Designing an antibody Fv against the toxin RelE

The target is the addiction module toxin RelE from Planctomycetota, or possibly one domain of it.

Target sequence: MAYRVEIDRQALKVMAGLPNKIQRQIAERIDSLADDPFPPDAEQIKGQVDIRRIRSGDYRIAYTIRKNILCVLVLRIGDRKDFYRYFDR

Starting Fv: VH: EVQLQQSGAELVRPGASVKLSCTASGFTITKYYMHWVKQRPEQGLEWIGRIYPGDGNTEYDPSFQGKATITADTSSNTAYLELSSLTSEDTAVYYCTRDPYRFGLGLAYWGQGTSVTVSS VL: DIQMTQSPASLSASVGETVTITCRASGNIDGFLAWYQQKQGKSPQLLVYNAKVLEDGVPSRFSGSGSGTQYSLKINSLQPEDFGSYYCQHADQYSPYTFGGGTKLEVK

Predicted complex (target, then binder):
Amino acid sequence: MAYRVEIDRQALKVMAGLPNKIQRQIAERIDSLADDPFPPDAEQIKGQVDIRRIRSGDYRIAYTIRKNILCVLVLRIGDRKDFYRYFDR
Amino acid sequence: EVQLQQSGAELVRPGASVKLSCTASGFTITKYYMHWVKQRPEQGLEWIGRIYPGDGNTEYDPSFQGKATITADTSSNTAYLELSSLTSEDTAVYYCTRDPYRFGLGLAYWGQGTSVTVSS
Amino acid sequence: DIQMTQSPASLSASVGETVTITCRASGNIDGFLAWYQQKQGKSPQLLVYNAKVLEDGVPSRFSGSGSGTQYSLKINSLQPEDFGSYYCQHADQYSPYTFGGGTKLEVK
Repeated sequence: MAYRVEIDRQALKVMAGLPNKIQRQIAERIDSLADDPFPPDAEQIKGQVDIRRIRSGDYRIAYTIRKNILCVLVLRIGDRKDFYRYFDR
Repeated sequence: EVQLQQSGAELVRPGASVKLSCTASGFTITKYYMHWVKQRPEQGLEWIGRIYPGDGNTEYDPSFQGKATITADTSSNTAYLELSSLTSEDTAVYYCTRDPYRFGLGLAYWGQGTSVTVSS
Repeated sequence: DIQMTQSPASLSASVGETVTITCRASGNIDGFLAWYQQKQGKSPQLLVYNAKVLEDGVPSRFSGSGSGTQYSLKINSLQPEDFGSYYCQHADQYSPYTFGGGTKLEVK
């Protein structure tokens, strides 16, 4: 069963600002979530019950799953150095 | 290999309706937005609208509201464009298209186009 | 709704020249812009998405740039196969996919 994939507008802007090869790699990882939103490298973000994270090279992709409407929503895209600061308190 | 095969040319009278088809191979249409684009002779491209066949959701350019109806049949992997109340302004080539990714970003795959001629 | 204004409407150039086609949006589109090439009698082909990402198989002499409301497609060292029509498009997941009016690139 396939999921719809939506990307937060700000996450799309971050992706659009990246080098072409990196952008393409990230886009392909995100696209694959439609077939399997629970890939082996998916981990829950500490302190964020409904948010998961996957990897693409040095980049991290945070997303949530709306099972009732079969939708994956990508929330954030960032370099691993800066990615977790968004979620820090 | 992704392919979009469109139905053949149509010659129709003003006031009639026509229904064009676009059969996909190499992917399952329930997983992607399917788009339709109009090009009148010697004119540019006009986006008509799209459907997400997975849930049936549609979106149209406002200029095509009431003119165009986009549907899909998931069992035949086919999208449709119906045009109603045809006039000479509807004489055009109509393309079906798909984005490169399930989340969009542009129109990467194009059918061969279907010519519709509205003749009095 | 976003309107896309493309210029020039037509352009004559010689093989080996560098040309630039521009596209202006009526409001900020945040880089959600695609470029297409259409050769006479053929379906359009995607060249660029997200303003600057080349589609697979597109020669590196093509480049997209811009931000906000102003965008450009540059073709370095024009080749004979590059003549045809070019279109920009606002391609945002949450908005209508509005096209620009097109640019016809002709051999001088």

The site spans the target's N-terminal strand and the helices that follow. It includes hydrophobic residues (Ile7, Leu12, Ala27, Ile30), basic ones (Arg4, Arg9, Lys13, Arg24) and an acidic pair (Asp31, Asp35). Numbering runs sequentially along each chain, not by an antibody scheme. Binder residues carry VH or VL, and all others are the target's.

Every structure, gain, loss and tie here is computed rather than measured. Each trial is compared with the parent, the best design so far.

1. What does VH R102Y do to a CDR-H3 arginine that forms salt bridges with Asp31 and Asp35, hydrogen-bonds to Asp31 through its backbone and rests on Ala34? The swap is predicted to be very harmful, and the parent stays. The model cannot place the complex reliably, probably because neutral tyrosine leaves the acidic pair without its counter-charge.

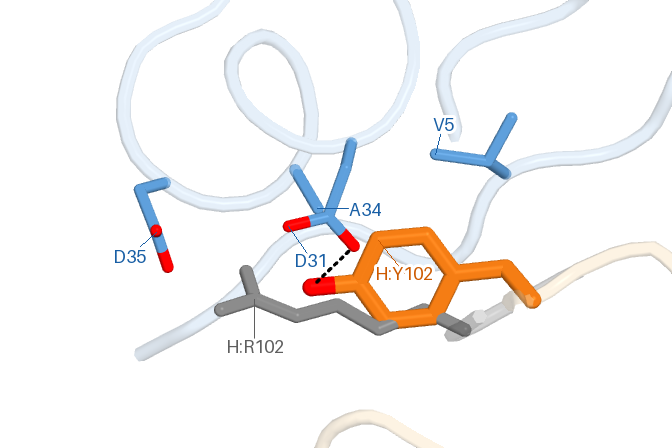
VH R102Y near Asp31, Ala34 and Asp35, with the old side chain gray, the new one orange and target residues blue. Here and below, any dashes link polar atoms that lie close in one sampled model; the text follows the consensus of the predictions, so the two can differ.

2. How does VL V53K fare in CDR-L2, where valine lies against Asn20 and Gln23? Predicted affinity is about the same, so the parent is kept. Lysine hydrogen-bonds to Asn20 and the Leu18 backbone, which may just offset the lost packing.

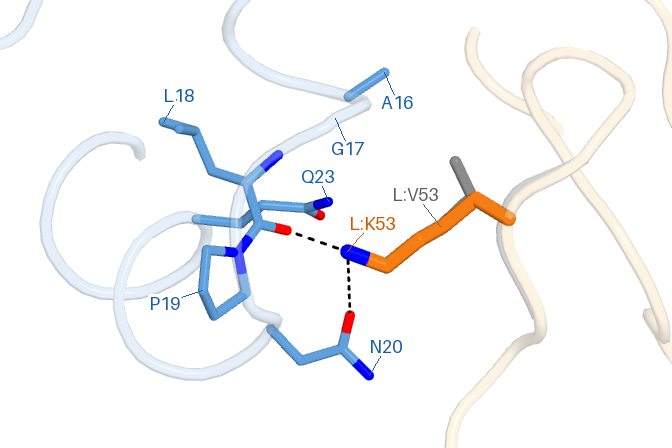
VL V53K near Leu18, Asn20 and Gln23, with the old binder overlaid on the new pose.

3. What follows from VL Q93E, at a CDR-L3 glutamine that hydrogen-bonds to the backbone of Val5 and Ile7? The variant is expected to be a weaker binder and is dropped. No dependable pose emerges. A negative charge is plausibly unwelcome so close to the strand's carbonyl oxygens and Glu6.

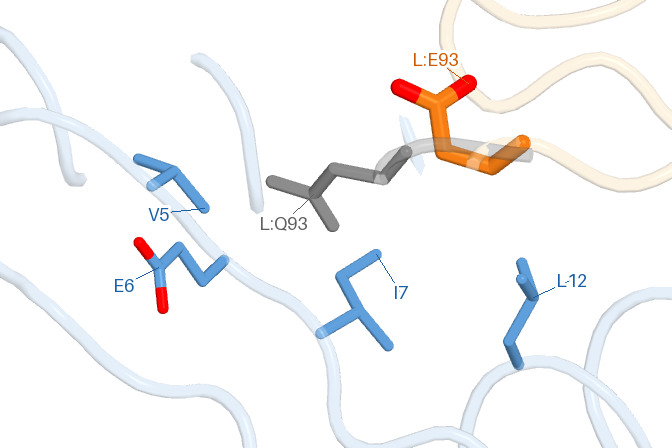
VL Q93E beside Val5, Glu6 and Ile7.

4. What happens with VH K31I in CDR-H1, where lysine touches Ala2 and makes a salt bridge with Asp35? Predicted affinity is higher, and this becomes the parent. Isoleucine keeps the Ala2 contact without the bridge. A compact hydrophobic group seems to suit this spot, and an exposed ion pair may be worth little when VH Arg102 already engages Asp35.

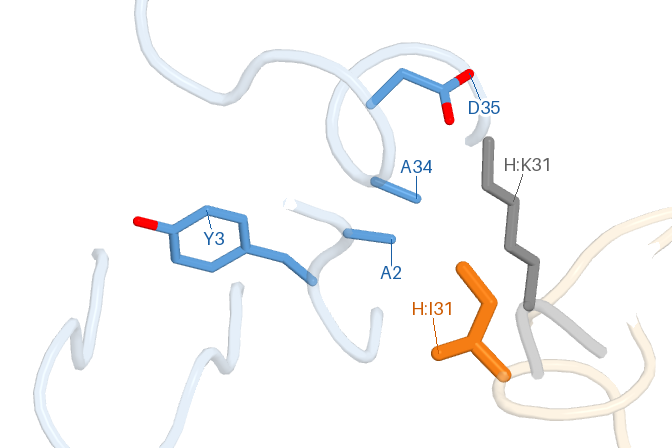
VH K31I near Ala2, Tyr3 and Asp35.

5. How do VL K52L and VL V53S work together? The lysine hydrogen-bonds to the Leu18 backbone and, through its own backbone, to Asn20, while the valine contacts Asn20 and Gln23. The pair gives a poorer predicted binder and is discarded. Leucine only grazes Asn20, serine hydrogen-bonds to Gln23, and VL Gln93 and VL Tyr94 each lose a contact with Ile7. One new bond apparently cannot repay these losses, though neither swap can be blamed individually.

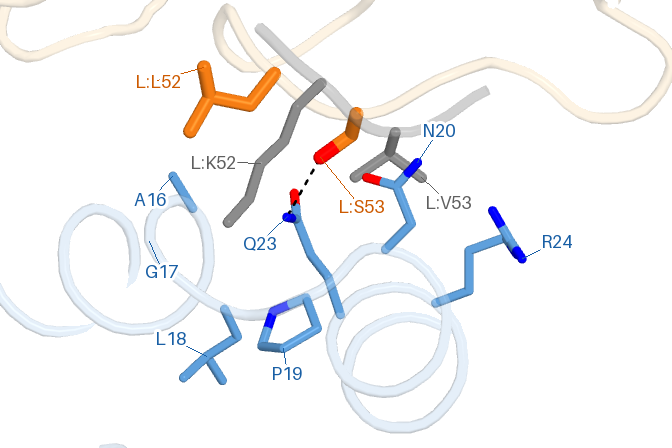
VL K52L and VL V53S near Leu18, Asn20 and Gln23.

6. What comes of VL S95E, at a CDR-L3 serine with no stable contact to the target? It is predicted to be helpful and is carried forward. Glutamate has no stable contact either, and VL Gln93 loses its bond to Val5, so the contacts do not explain the gain. Longer-range attraction to the target's basic residues is one possibility.

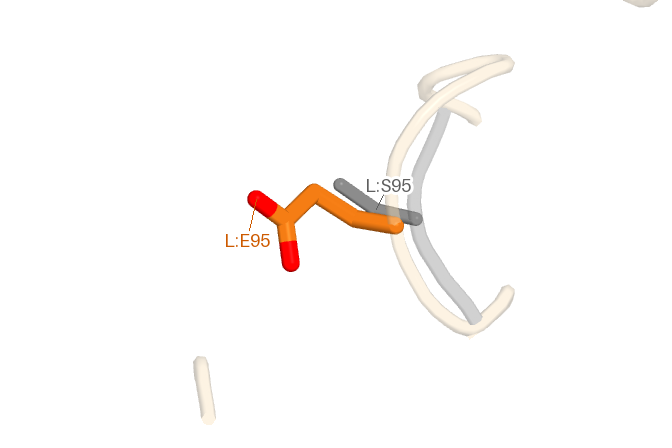
VL S95E, with no target residue near enough to be drawn.

7. What about VL Y49W, at a framework tyrosine that just brushes Arg24? This design is expected to be a stronger binder and takes over as the parent. Tryptophan packs against Gln23 and Arg24, and VL Lys52 settles against Asn20. The larger ring probably covers helix surface that tyrosine scarcely reaches.

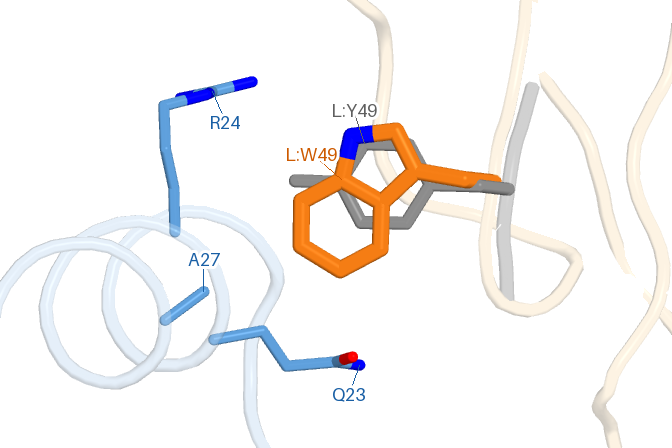
VL Y49W near Gln23, Arg24 and Ala27.

8. What is the joint effect of VL L54I and VL Q93I? The leucine's backbone hydrogen-bonds to Arg24, and the glutamine by now only skims Val5, Glu6, Ile7 and Leu12. The result is a better predicted binder, and both swaps are kept. VL Ile54 retains the backbone bond, while VL Ile93 lightly touches Leu12. Elsewhere, VH Ile31 gains Tyr3 and VH Leu105 gains Met15, as VH Phe103 leaves Val5 and VL Lys52 stops packing against Asn20. A small shift in fit may be responsible, but the credit cannot be divided between the swaps.

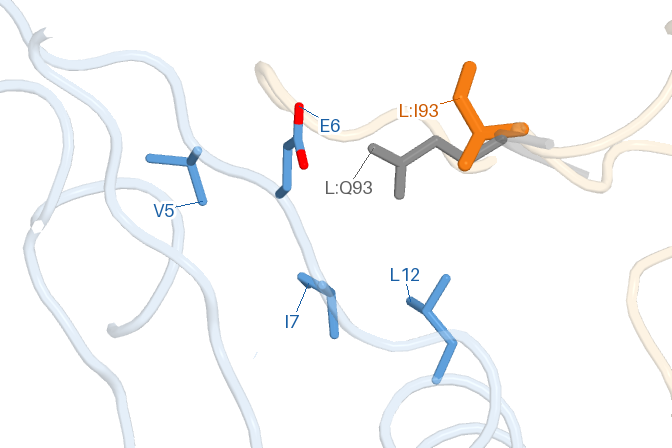
VL Q93I near Val5, Glu6, Ile7 and Leu12.

9. How does VL D30Y play out in CDR-L1, where aspartate pairs with both Arg9 and Lys13 and also lies against the latter? It is predicted to be harmless but no gain, so the parent stands. Tyrosine keeps only the packing against Lys13, and VL Phe32 loses Arg9. However, VL Glu95 now forms a salt bridge with Arg9, which may compensate.

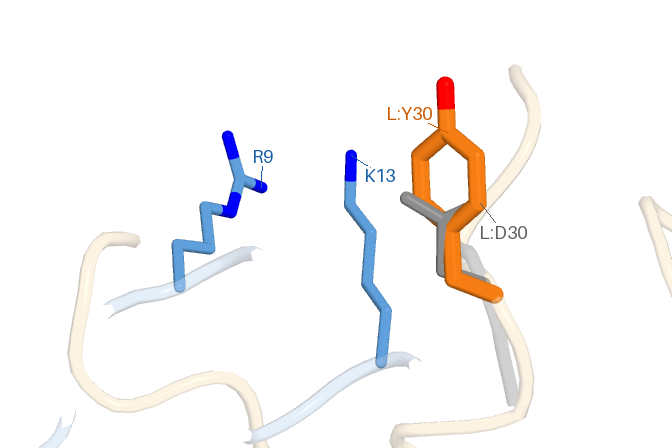
VL D30Y beside Arg9 and Lys13.

10. What does VH I31V change, given that isoleucine rests on Ala2 and Tyr3? Predicted affinity holds roughly level, and isoleucine stays. Valine, one carbon smaller, reaches only Ala2, which suggests that the Tyr3 contact adds little.

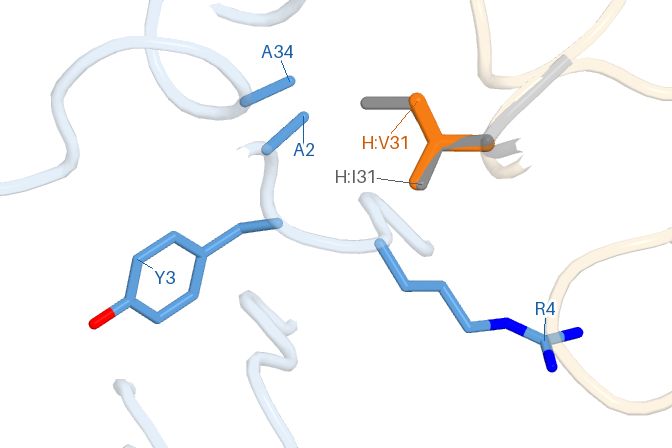
VH I31V near Ala2 and Tyr3.

11. Where does VL Y94L lead, when the CDR-L3 tyrosine hydrogen-bonds to the Ile7 backbone and sits against Arg9 and Leu12? Predicted affinity is lower, and the swap is not kept. Leucine holds only Arg9, and VH Leu105 loses Met15, although VH Phe103 regains Val5. Tyrosine likely fits because it offers both a broad ring and a hydroxyl for the backbone.

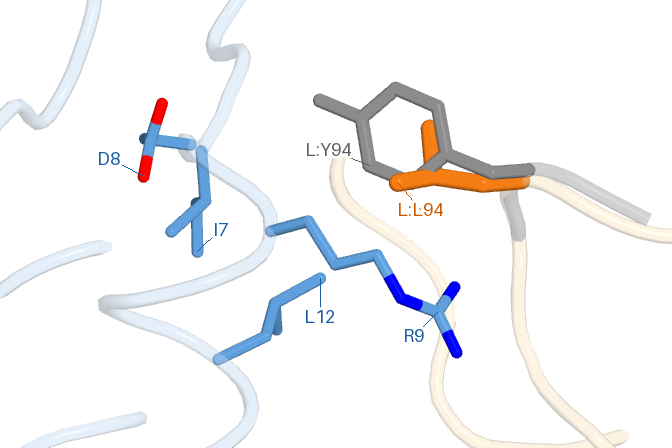
VL Y94L near Ile7, Arg9 and Leu12.

12. What happens when VL F32I is combined with VL W49H? The CDR-L1 phenylalanine spans Arg9, Leu12, Lys13 and Ala16, and the tryptophan covers Gln23 and Arg24. Together they are predicted to be harmful, leaving the parent in place. Isoleucine touches only Lys13, histidine makes no lasting contact, and the Arg9 salt bridge passes from VL Asp30 to VL Glu95. Reduced packing is the likely cost, but this trial cannot say which swap matters more.

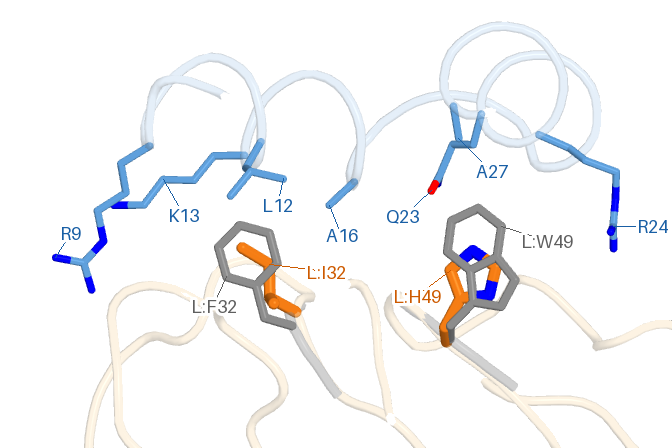
VL F32I and VL W49H near Arg9, Leu12, Lys13, Gln23 and Arg24.

13. What does VH I31K do in the current parent, where isoleucine contacts Ala2 and Tyr3? The reversion is a poorer predicted binder and is set aside. Lysine keeps Ala2 and restores the Asp35 salt bridge, but misses Tyr3. Since valine also misses Tyr3 at no cost, the preference appears to be for a branched hydrophobic side chain over a long charged one.

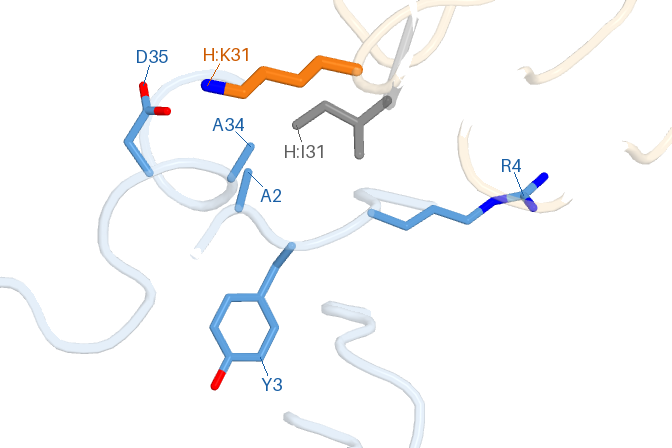
VH I31K near Ala2, Tyr3 and Asp35.

14. How does VH Y101I affect CDR-H3, where tyrosine lies across Ala27, Glu28 and Asp31? The variant is expected to be a much weaker binder, so tyrosine remains. Isoleucine reaches only Asp31, and a new contact between VH Phe103 and Leu12 does not make up the difference. A long, flat ring is probably needed to span this turn of helix.

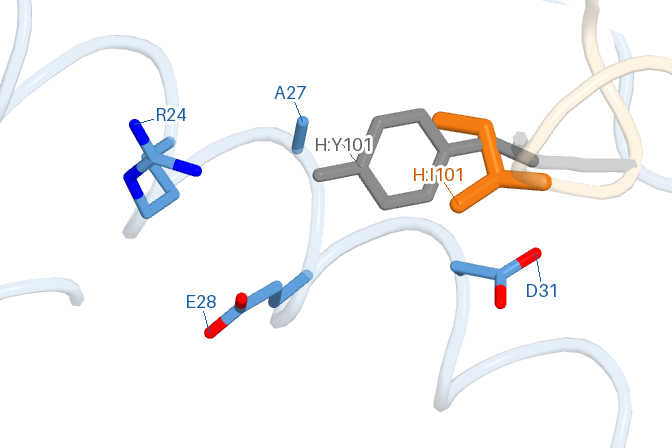
VH Y101I near Ala27, Glu28 and Asp31.

15. What results from VH F103Q, at a CDR-H3 phenylalanine set among Ile7, Ala27, Ile30 and Asp31? Predicted affinity is far lower, and the parent is unchanged. Glutamine still touches Ile7 and hydrogen-bonds to the Ala27 backbone, but loses Ile30 and Asp31. A polar amide seems a poor replacement for a ring in this largely hydrophobic patch between strand and helix.

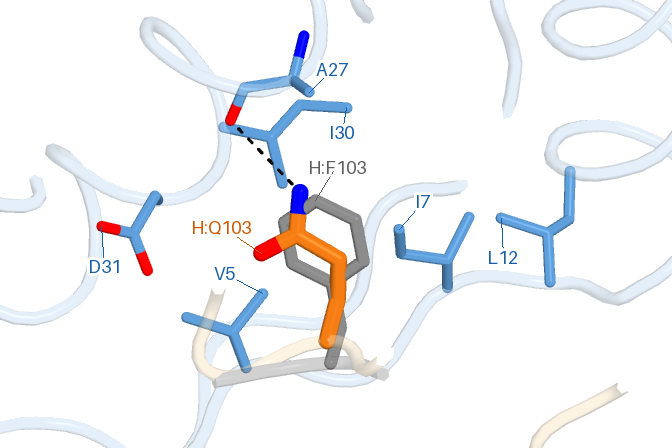
VH F103Q among Ile7, Ala27, Ile30 and Asp31.

16. What does VL F32L do to the position that contacts Arg9, Leu12, Lys13 and Ala16? Predicted affinity is essentially unchanged, and phenylalanine is retained. Leucine touches only Leu12, VL Asp30 loses its bridge to Arg9, and VH Ile31 loses Ala2. New packing by VL Tyr94 on Asp8, VL Glu95 on Arg9 and VL Lys52 on Asn20 may balance this. The tolerance hints that VL W49H contributes to the loss in trial 12, though leucine and isoleucine need not behave alike.

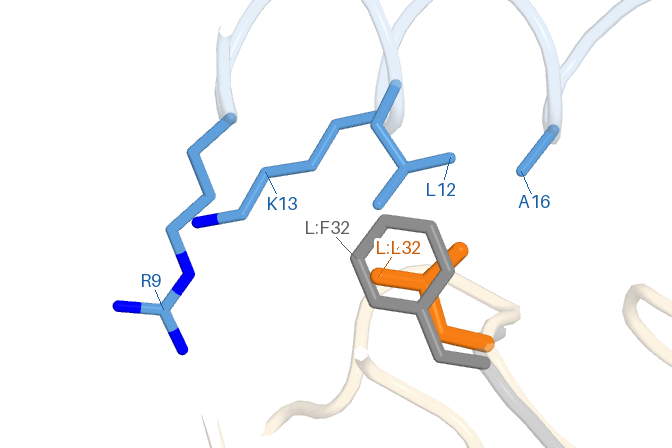
VL F32L near Arg9, Leu12, Lys13 and Ala16.

The best design overall comes from trial 8 and carries VH K31I with VL Y49W, L54I, Q93I and S95E. It is a far better predicted binder than the starting Fv, and its interface is modelled with confidence.

Final Fv: VH: EVQLQQSGAELVRPGASVKLSCTASGFTITIYYMHWVKQRPEQGLEWIGRIYPGDGNTEYDPSFQGKATITADTSSNTAYLELSSLTSEDTAVYYCTRDPYRFGLGLAYWGQGTSVTVSS VL: DIQMTQSPASLSASVGETVTITCRASGNIDGFLAWYQQKQGKSPQLLVWNAKVIEDGVPSRFSGSGSGTQYSLKINSLQPEDFGSYYCQHADIYEPYTFGGGTKLEVK

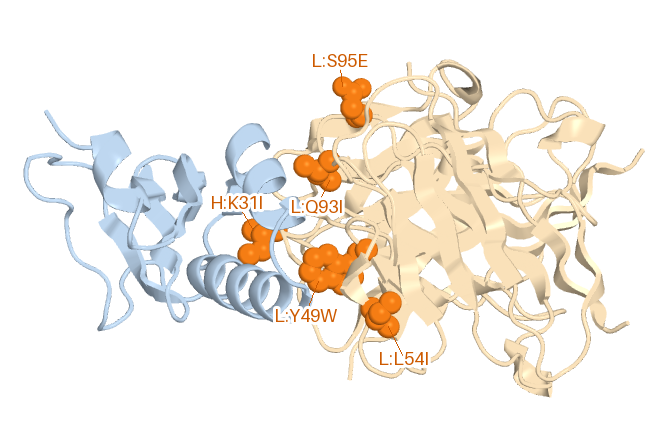
The final complex, with the target pale blue, the binder pale orange and side chains that differ from the start as orange spheres.

So what does this target want from a binder? Above all, the predictions favor keeping the CDR-H3 trio: aromatic VH Tyr101 across Ala27 and Glu28, positive VH Arg102 at Asp31 and Asp35, and hydrophobic VH Phe103 against Ile7 and Ile30. Around that core, they favor tyrosine at VL 94 for the Ile7 backbone and Leu12, tryptophan at VL 49 over Gln23 and Arg24, and isoleucine or valine at VH 31 beside Ala2. Glutamate at VL 95 is favored for unclear reasons, and the isoleucines at VL 54 and VL 93 are supported only as a pair.

There is more freedom at VL 30, VL 32 and VL 53, which accept tyrosine, leucine and lysine respectively. The predictions argue against replacing the CDR-H3 rings with smaller or polar groups, removing the VH 102 charge, or placing lysine at VH 31, glutamate at VL 93 or leucine at VL 94. They also disfavor the pairs VL K52L with V53S and VL F32I with W49H.